# A helical minibinder against the nucleoside-triphosphatase ENT58_04365

The starting design was a 70-residue minibinder that laid two helices against a largely helical surface of the nucleoside-triphosphatase ENT58_04365, from the TACK group. All structures and outcomes described here were computed, and none was tested by experiment.

Target sequence: MIIAITGRPGIGKSTVCLKVIDLLRNKGFKVGGVICPEIRECGVRVGFKVLDLISGKEGLLAHVKYSSPFTVGKYFVQLESFESVAIPALEDALNNADVIIFDEIGPMELKSKKVLDLLSFISNNVNKPLLIVVHWKIGSSIRNIISGDYQIFEVTFENRNTLPMLIFKLIVGGLKNGLA

Starting binder sequence: MKFEVEFESKKEAEAAMAMLIKEAGELRKRAKTDPDAAILYAAHSRVRFSLLSSFNEQMRENGNGGKLSQ

Structure prediction before any mutation:
């Protein structure tokens, strides 16, 4: 089972994802994978980090200050730092988690061939639910990364408060069928 | 130095990849305190990601979910 969340910037895609994570953990499921929160200094976004949902380990995904050969807008992508967290997180999730999260497949994360290759393998070869957040600009190009069947939900102002419970119920339903 | 590996089936290749990913987790734990395990983990990563890349490329070429363009 693969569930994708998309939507316009700022609509609350990551908030929906975080609420689903909280619902799953409250039900006793082990949640693995990565999320990529913003880094803000004095109210100004200066970068992004990567967080391993199992271990709590953090790294730098991108920043305006730390020069690198890989750029997205004003941000320099910290490929080695990103991979040092994301690869173990995804592999540990594959081995040890009930549910795998990846927030977000976007222009910065796409700089890592290794992470994409691992995510593509997971999406095609694992009977664990996978919840992905997809950057607005990626759209239908997600099919180039995710080869299995997936359900996609666009987050809107009208549905963002109800989507977390809907997605949670779909994931739990998939886990019960896999356990049966 | 380059080696080639041929698997008899998609299922065999998937099983090999799952085994490598499980071994990577064990090596990563050892590598925290053992420099020899850290060297092994780096070599293991080279093999693991070379095979992942090849597996995914063949899945695209065989029409599993359509073709990727550059």
């Amino acid at each position: 089972m693969i569930i994708a969340i998309t939507g316009r910037p700022g609509i609350g895609k990551s908030t929906v994802c975080l609420k689903v994570i909280d619902l799953l953990r409250n039900k006793g499921f082990k949640v693995g994978g990565v999320i990529c929160p913003e880094i803000r200094e004095c109210g100004v976004r200066v970068g992004f980090k990567v967080l391993d949902l199992i271990s709590g380990k953090e790294g730098l995904l991108a920043h305006v200050k730390y020069s690198s050969p890989f750029t997205v807008g004003k941000y320099f992508v910290q490929l080695e730092s990103f991979e040092s967290v994301a690869i173990p997180a995804l592999e540990d999730a594959l081995n040890n988690a009930d549910v795998i999260i990846f927030d977000e497949i976007g222009p910065m994360e796409l700089k890592s061939k290794k992470v994409l290759d691992l995510l593509s393998f997971i999406s095609n070869n694992v009977n664990k639910p996978l919840l992905i957040v997809v950057h607005w600009k990626i759209g239908s190009s997600i099919r180039n990364i995710i080869s299995g069947d997936y359900q996609i939900f666009e987050v809107t102002f009208e549905n963002r408060n109800t989507l977390p419970m809907l997605i949670f119920k779909l994931i739990v339903g998939g886990l019960k069928n896999g356990l049966a | 130095m380059k080696f080639e590996v041929e698997f008899e089936s998609k299922k065999e290749a998937e099983a090999a990849m799952a085994m490598l990913i499980k071994e990577a987790g064990e090596l990563r734990k050892r590598a925290k305190t053992d420099p020899d395990a850290a060297i092994l983990y780096a070599a293991h990563s080279r093999v693991r990601f070379s095979l992942l890349s090849s597996f995914n490329e063949q899945m695209r070429e065989n029409g599993n979910g359509g073709k990727l363009s550059q």

On the binder's first helix, Glu14 rested against target Asn125, Met17 against target Phe121, and Ile21 against target Glu91, Leu94 and Phe121. Binder Arg28 formed salt bridges with target Glu91 and Asp92, and Arg48 reached the same glutamate from the second helix. Further along that helix, Phe49, Leu52, Ser53, Phe55 and Asn56 met target Ile87 and the target's stretch from Lys113 to Asn125.

Each step introduced one mutation into the baseline, meaning the best design up to that point.

## The first helix and target Asn95 and Phe121

The first step was Lys22Ile, and the predicted verdict was an impaired binder. Lysine had only grazed target Asn95, and isoleucine did the same, so the contacts did not explain the loss. The starting design remained the baseline.

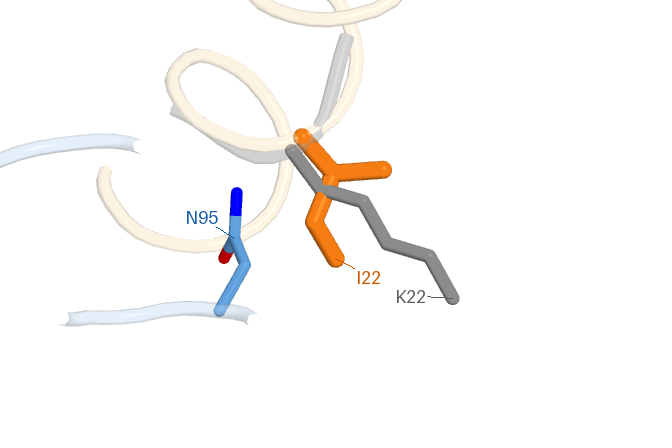
Lys22Ile beside target Asn95, with the old side chain in gray, the new one in orange and the target in blue. In every panel, a dashed line is a polar contact in that particular model; the text goes by what most predictions agree on, which may be fewer bonds.

By the model's reckoning, Met17Ile made a stronger binder, and it became the baseline. Both side chains lay against target Phe121. Elsewhere, binder Ile21 gained a backbone hydrogen bond to target Asn95, while binder Phe55 lost contact with target Asn125. Isoleucine is shorter and less flexible than methionine, and may have let the helix settle more snugly over the aromatic ring.

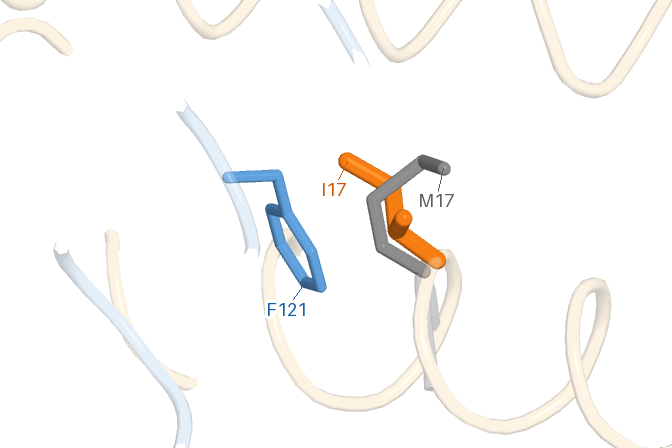
Met17Ile beside target Phe121.

## The surface around target Glu91

For Ala24Tyr, predicted affinity fell sharply. Alanine had lightly brushed target Glu91, whereas the tyrosine variant could not be placed on the target with confidence, leaving no reliable contacts to interpret. A plausible reading was that the space between the helices could not hold an aromatic ring.

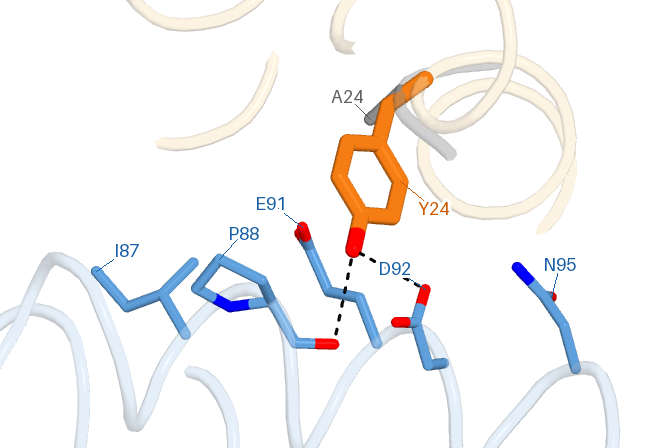
Ala24Tyr with target Ile87, Pro88, Glu91, Asp92 and Asn95.

With Ile21Trp in place, the binder was predicted to hold the target far more loosely. Tryptophan kept the contacts with target Glu91, Leu94 and Asn95 and reached target Ile87 and Leu118, but gave up target Phe121. Binder Tyr41 gained a hydrogen bond to target Glu91, and binder Leu52 met target Asp117 and Leu118. These additions did not rescue the variant, perhaps because the bulky indole disturbed a fit that suited a compact side chain.

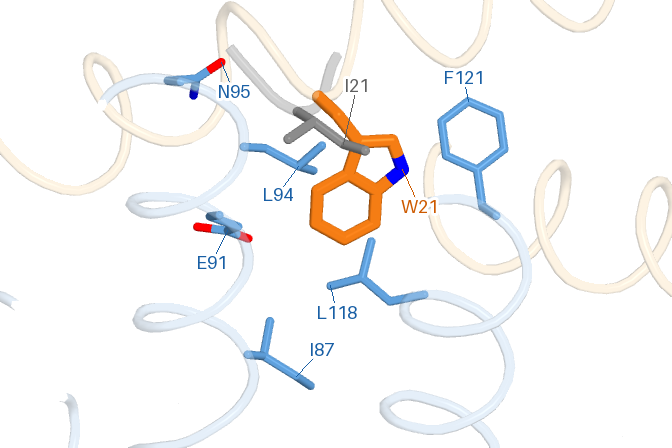
Ile21Trp among target Ile87, Glu91, Leu94, Asn95, Leu118 and Phe121.

The computed verdict on Arg48His was a severely impaired binder. Arginine had formed a salt bridge with target Glu91, which histidine, shorter and mostly uncharged at neutral pH, scarcely reached. The binder shifted: its Lys22 met target Asn95 and its Leu52 met target Leu118, while its Ile21 lost the backbone hydrogen bond. The salt bridge thus appeared to help position the binder as well as attract it.

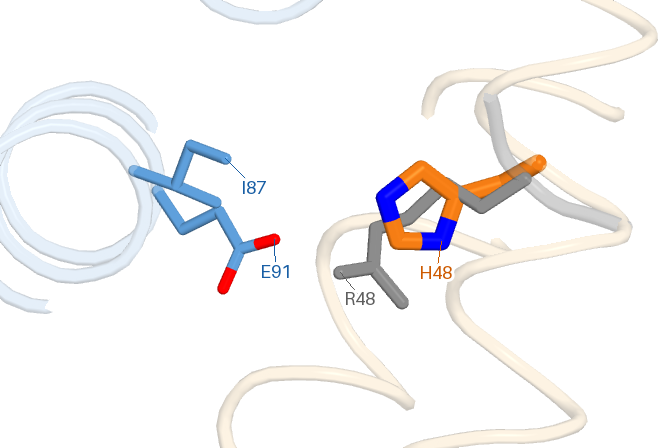
Arg48His with target Ile87 and Glu91.

## The target's stretch from Lys113 to Asn125

The model rated Glu14Val a stronger binder than the baseline. Glutamate had rested against target Asn125 alone, whereas valine touched target Phe121 as well, and binder Phe55 regained its contact with Asn125. Exchanging a charged side chain for a small nonpolar one probably extended the hydrophobic cover around the target's ring. The baseline now carried Glu14Val + Met17Ile.

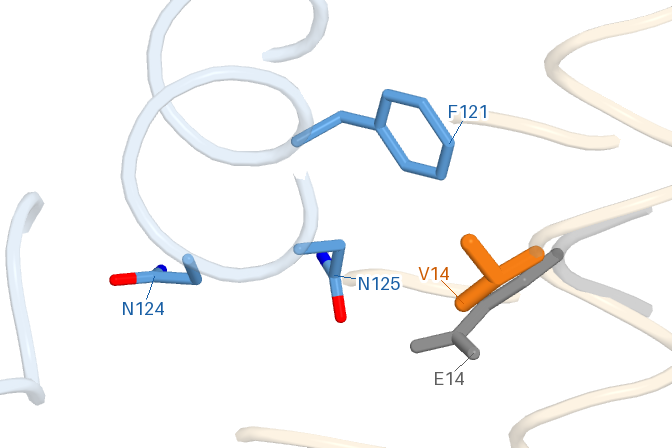
Glu14Val with target Phe121, Asn124 and Asn125.

Predicted affinity stayed about level with Ser53Glu. Serine's hydrogen bond to target Lys113 gave way to glancing contacts with target Lys113 and Asp117, and no salt bridge formed. Either the hydrogen bond contributed little or a loose attraction to the lysine made up for it. The baseline kept serine.

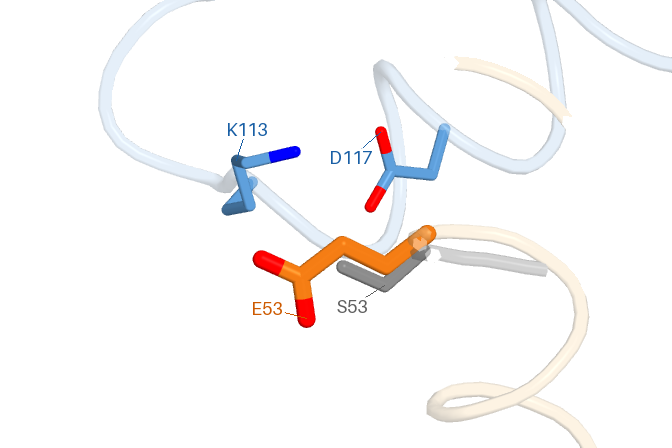
Ser53Glu with target Lys113 and Asp117.

Once Asn56Leu was introduced, the binder was expected to bind more loosely. In the baseline, asparagine hydrogen-bonded to both the backbone and the side chain of target Asp117. Leucine could only lean on target Asp117 and Ser120, while binder Phe49 gained contact with target Leu118 and binder Leu52 with target Asp117. The added packing apparently did not compensate for replacing a polar partner of the aspartate with a hydrocarbon.

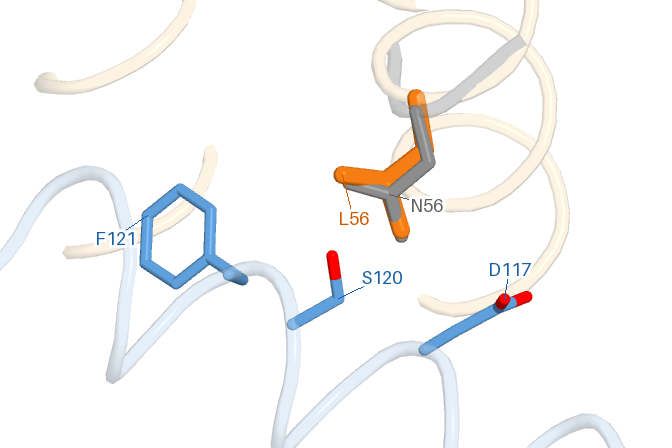
Asn56Leu with target Asp117, Ser120 and Phe121.

## Along the binder's first helix

Ala24Gly was judged by the model to be a greatly impaired binder. Alanine's faint contact with target Glu91 disappeared, as did the backbone hydrogen bond between binder Ile21 and target Asn95. Glycine makes a helix more flexible and may have loosened this segment. Together with the tyrosine result, this suggested a position that needed a residue both small and favorable to a helix.

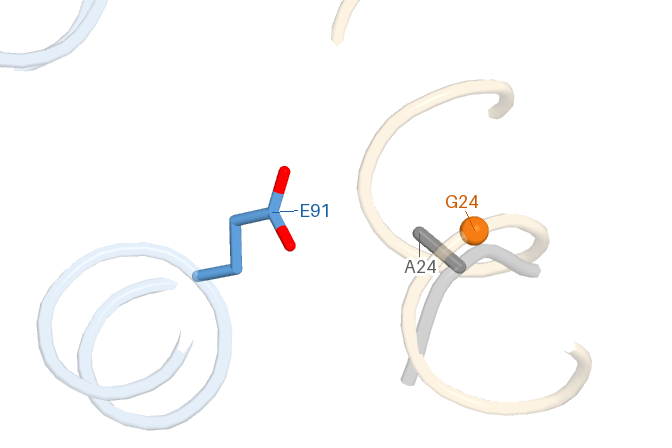
Ala24Gly beside target Glu91.

By the model's estimate, the Lys10His variant bound about as well as the baseline, and it was not carried forward. Lysine had only skimmed target Asn125, whereas histidine formed a hydrogen bond with it. At the rim of an interface such a bond competes with water, which could explain the lack of a clear gain.

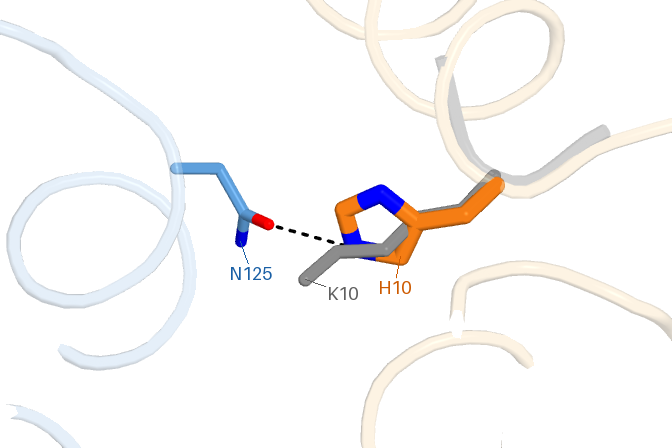
Lys10His beside target Asn125.

For Lys10Ala, computed affinity was essentially unchanged. Alanine lost even the light touch on target Asn125 and found no other lasting contact. Since lysine, histidine and alanine fared alike, this position seemed to contribute little, and the baseline retained lysine.

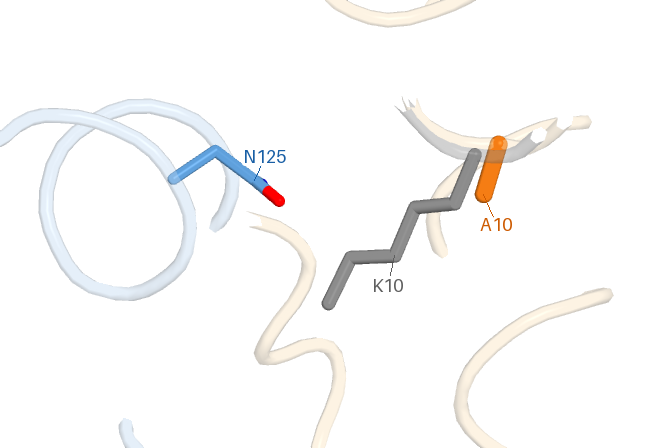
Lys10Ala beside target Asn125.

With Val14Leu, the binder's modelled hold on the target weakened. Leucine touched target Phe121 and Asn125 just as valine had, so the contacts offered no explanation. Valine's advantage over both leucine and glutamate suggested that compact shape mattered here and that hydrophobicity alone was insufficient. Valine stayed.

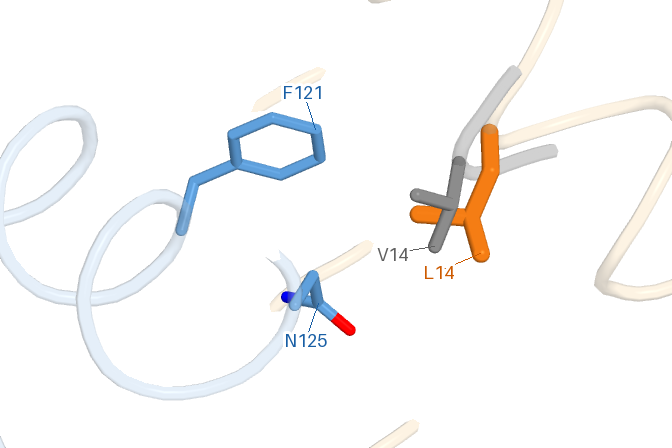
Val14Leu with target Phe121 and Asn125.

## Around target Ile87 and Pro88

The predicted verdict on Phe49Asn was a much poorer binder. Phenylalanine had spanned target Ile87 and Lys114, but asparagine reached only the lysine. An aromatic ring can cover both an aliphatic side chain and the hydrocarbon stem of a lysine, and the short polar amide presumably left much of that surface bare.

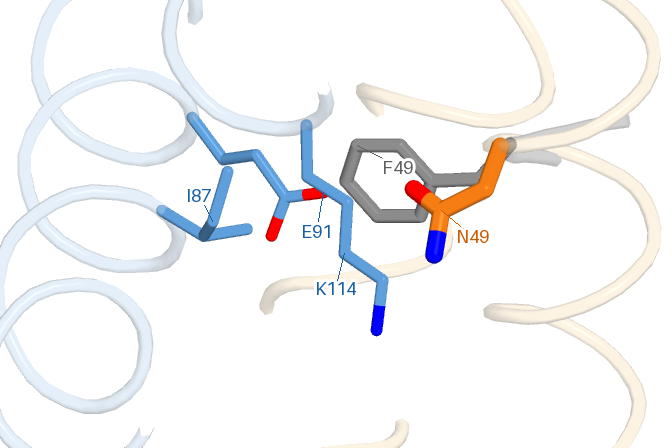
Phe49Asn with target Ile87, Glu91 and Lys114.

The model reckoned Arg28Ser a far weaker binder than the baseline. Arginine had lain across target Pro88 and formed salt bridges with target Glu91 and Asp92, whereas serine kept only a slight contact with the proline. Binder Ile21 gained contact with target Leu118 but lost its backbone hydrogen bond to target Asn95. As at binder position 48, the acidic patch appeared to call for both reach and positive charge.

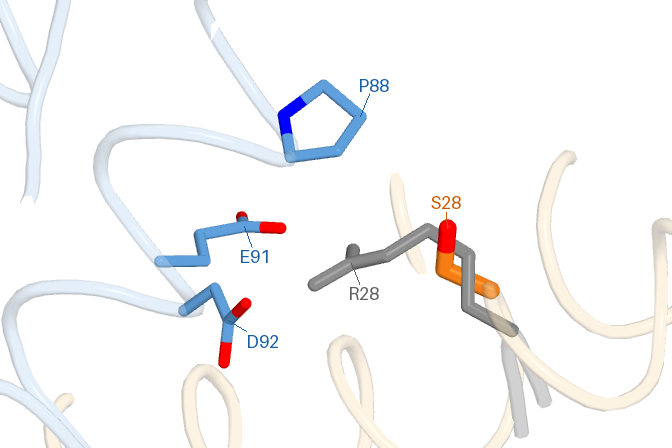
Arg28Ser with target Pro88, Glu91 and Asp92.

## The second helix and target Lys114 and Asp117

Predicted affinity held roughly steady with Asn56Gln. Glutamine gave up the hydrogen bonds to target Asp117 and instead rested against target Asp117, Ser120 and Phe121. Those bonds therefore seemed replaceable, and their loss alone could not account for the leucine result. Glutamine may have fared better than leucine because it remained polar or because it reached the target's ring. The baseline kept asparagine.

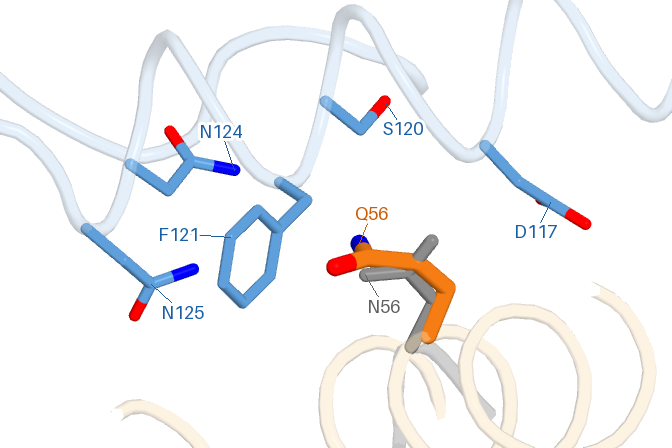
Asn56Gln with target Asp117, Ser120, Phe121, Asn124 and Asn125.

Once Phe49Gln was made, the binder was predicted to bind less tightly. Glutamine lay against target Lys114 and added a hydrogen bond to it, but lost target Ile87. The penalty was smaller than with asparagine, possibly owing to that bond. Both amides nevertheless pointed to the value of nonpolar cover for the target's isoleucine.

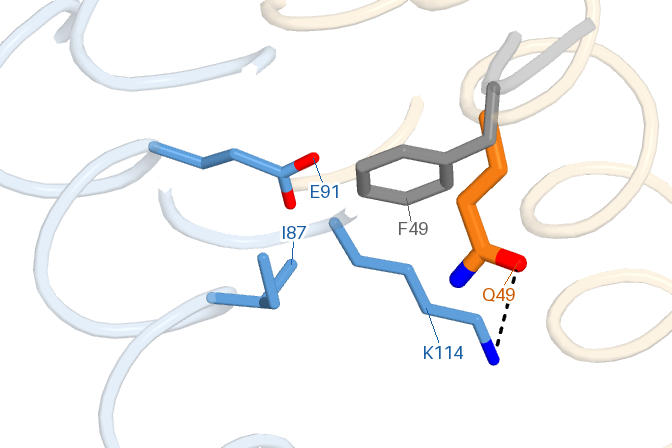
Phe49Gln with target Ile87, Glu91 and Lys114.

## The center of the interface at target Leu94

For Ile21Glu, the computed verdict was a heavily impaired binder. Glutamate kept the contacts with target Glu91 and Leu94 and the backbone hydrogen bond to target Asn95. However, it lost target Phe121 and brought its negative charge close to that of Glu91, a likely source of repulsion. Tryptophan had also lost Phe121, which suggested that reaching this ring was part of isoleucine's advantage.

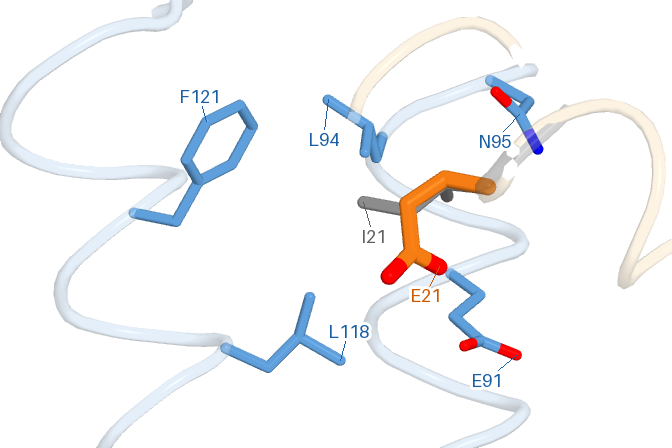
Ile21Glu among target Glu91, Leu94, Asn95, Leu118 and Phe121.

## The interface as a whole

The best design of the series was Glu14Val + Met17Ile. It was predicted to bind far better than the starting design, and its interface was modelled with confidence.

Final binder sequence: MKFEVEFESKKEAVAAIAMLIKEAGELRKRAKTDPDAAILYAAHSRVRFSLLSSFNEQMRENGNGGKLSQ

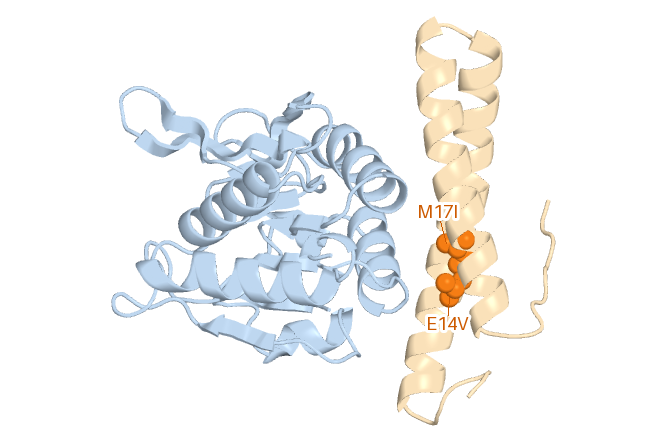
The final complex, with the target in pale blue, the binder in pale orange and the side chains of Glu14Val + Met17Ile as orange spheres.

The predictions favored a binder that surrounded target Phe121 with compact, branched nonpolar side chains: valine at binder position 14 and isoleucine at 17 and 21. Binder Leu52 and Phe55 completed that cluster, though neither was varied. They also favored arginine at binder positions 28 and 48, facing the acidic patch of target Glu91 and Asp92, along with phenylalanine at 49 to span target Ile87 and Lys114, and alanine at 24. Either asparagine or glutamine served at binder position 56, while positions 10 and 53 tolerated the replacements tried.

The largest predicted losses came from replacing either arginine with a shorter, largely neutral residue, or from placing tryptophan or glutamate at binder position 21, tyrosine or glycine at 24, or asparagine at 49. The predictions also disfavored leucine at 14 or 56, isoleucine at 22 and glutamine at 49. On this surface, matching side-chain size and charge to the site appeared to count for more than adding contacts.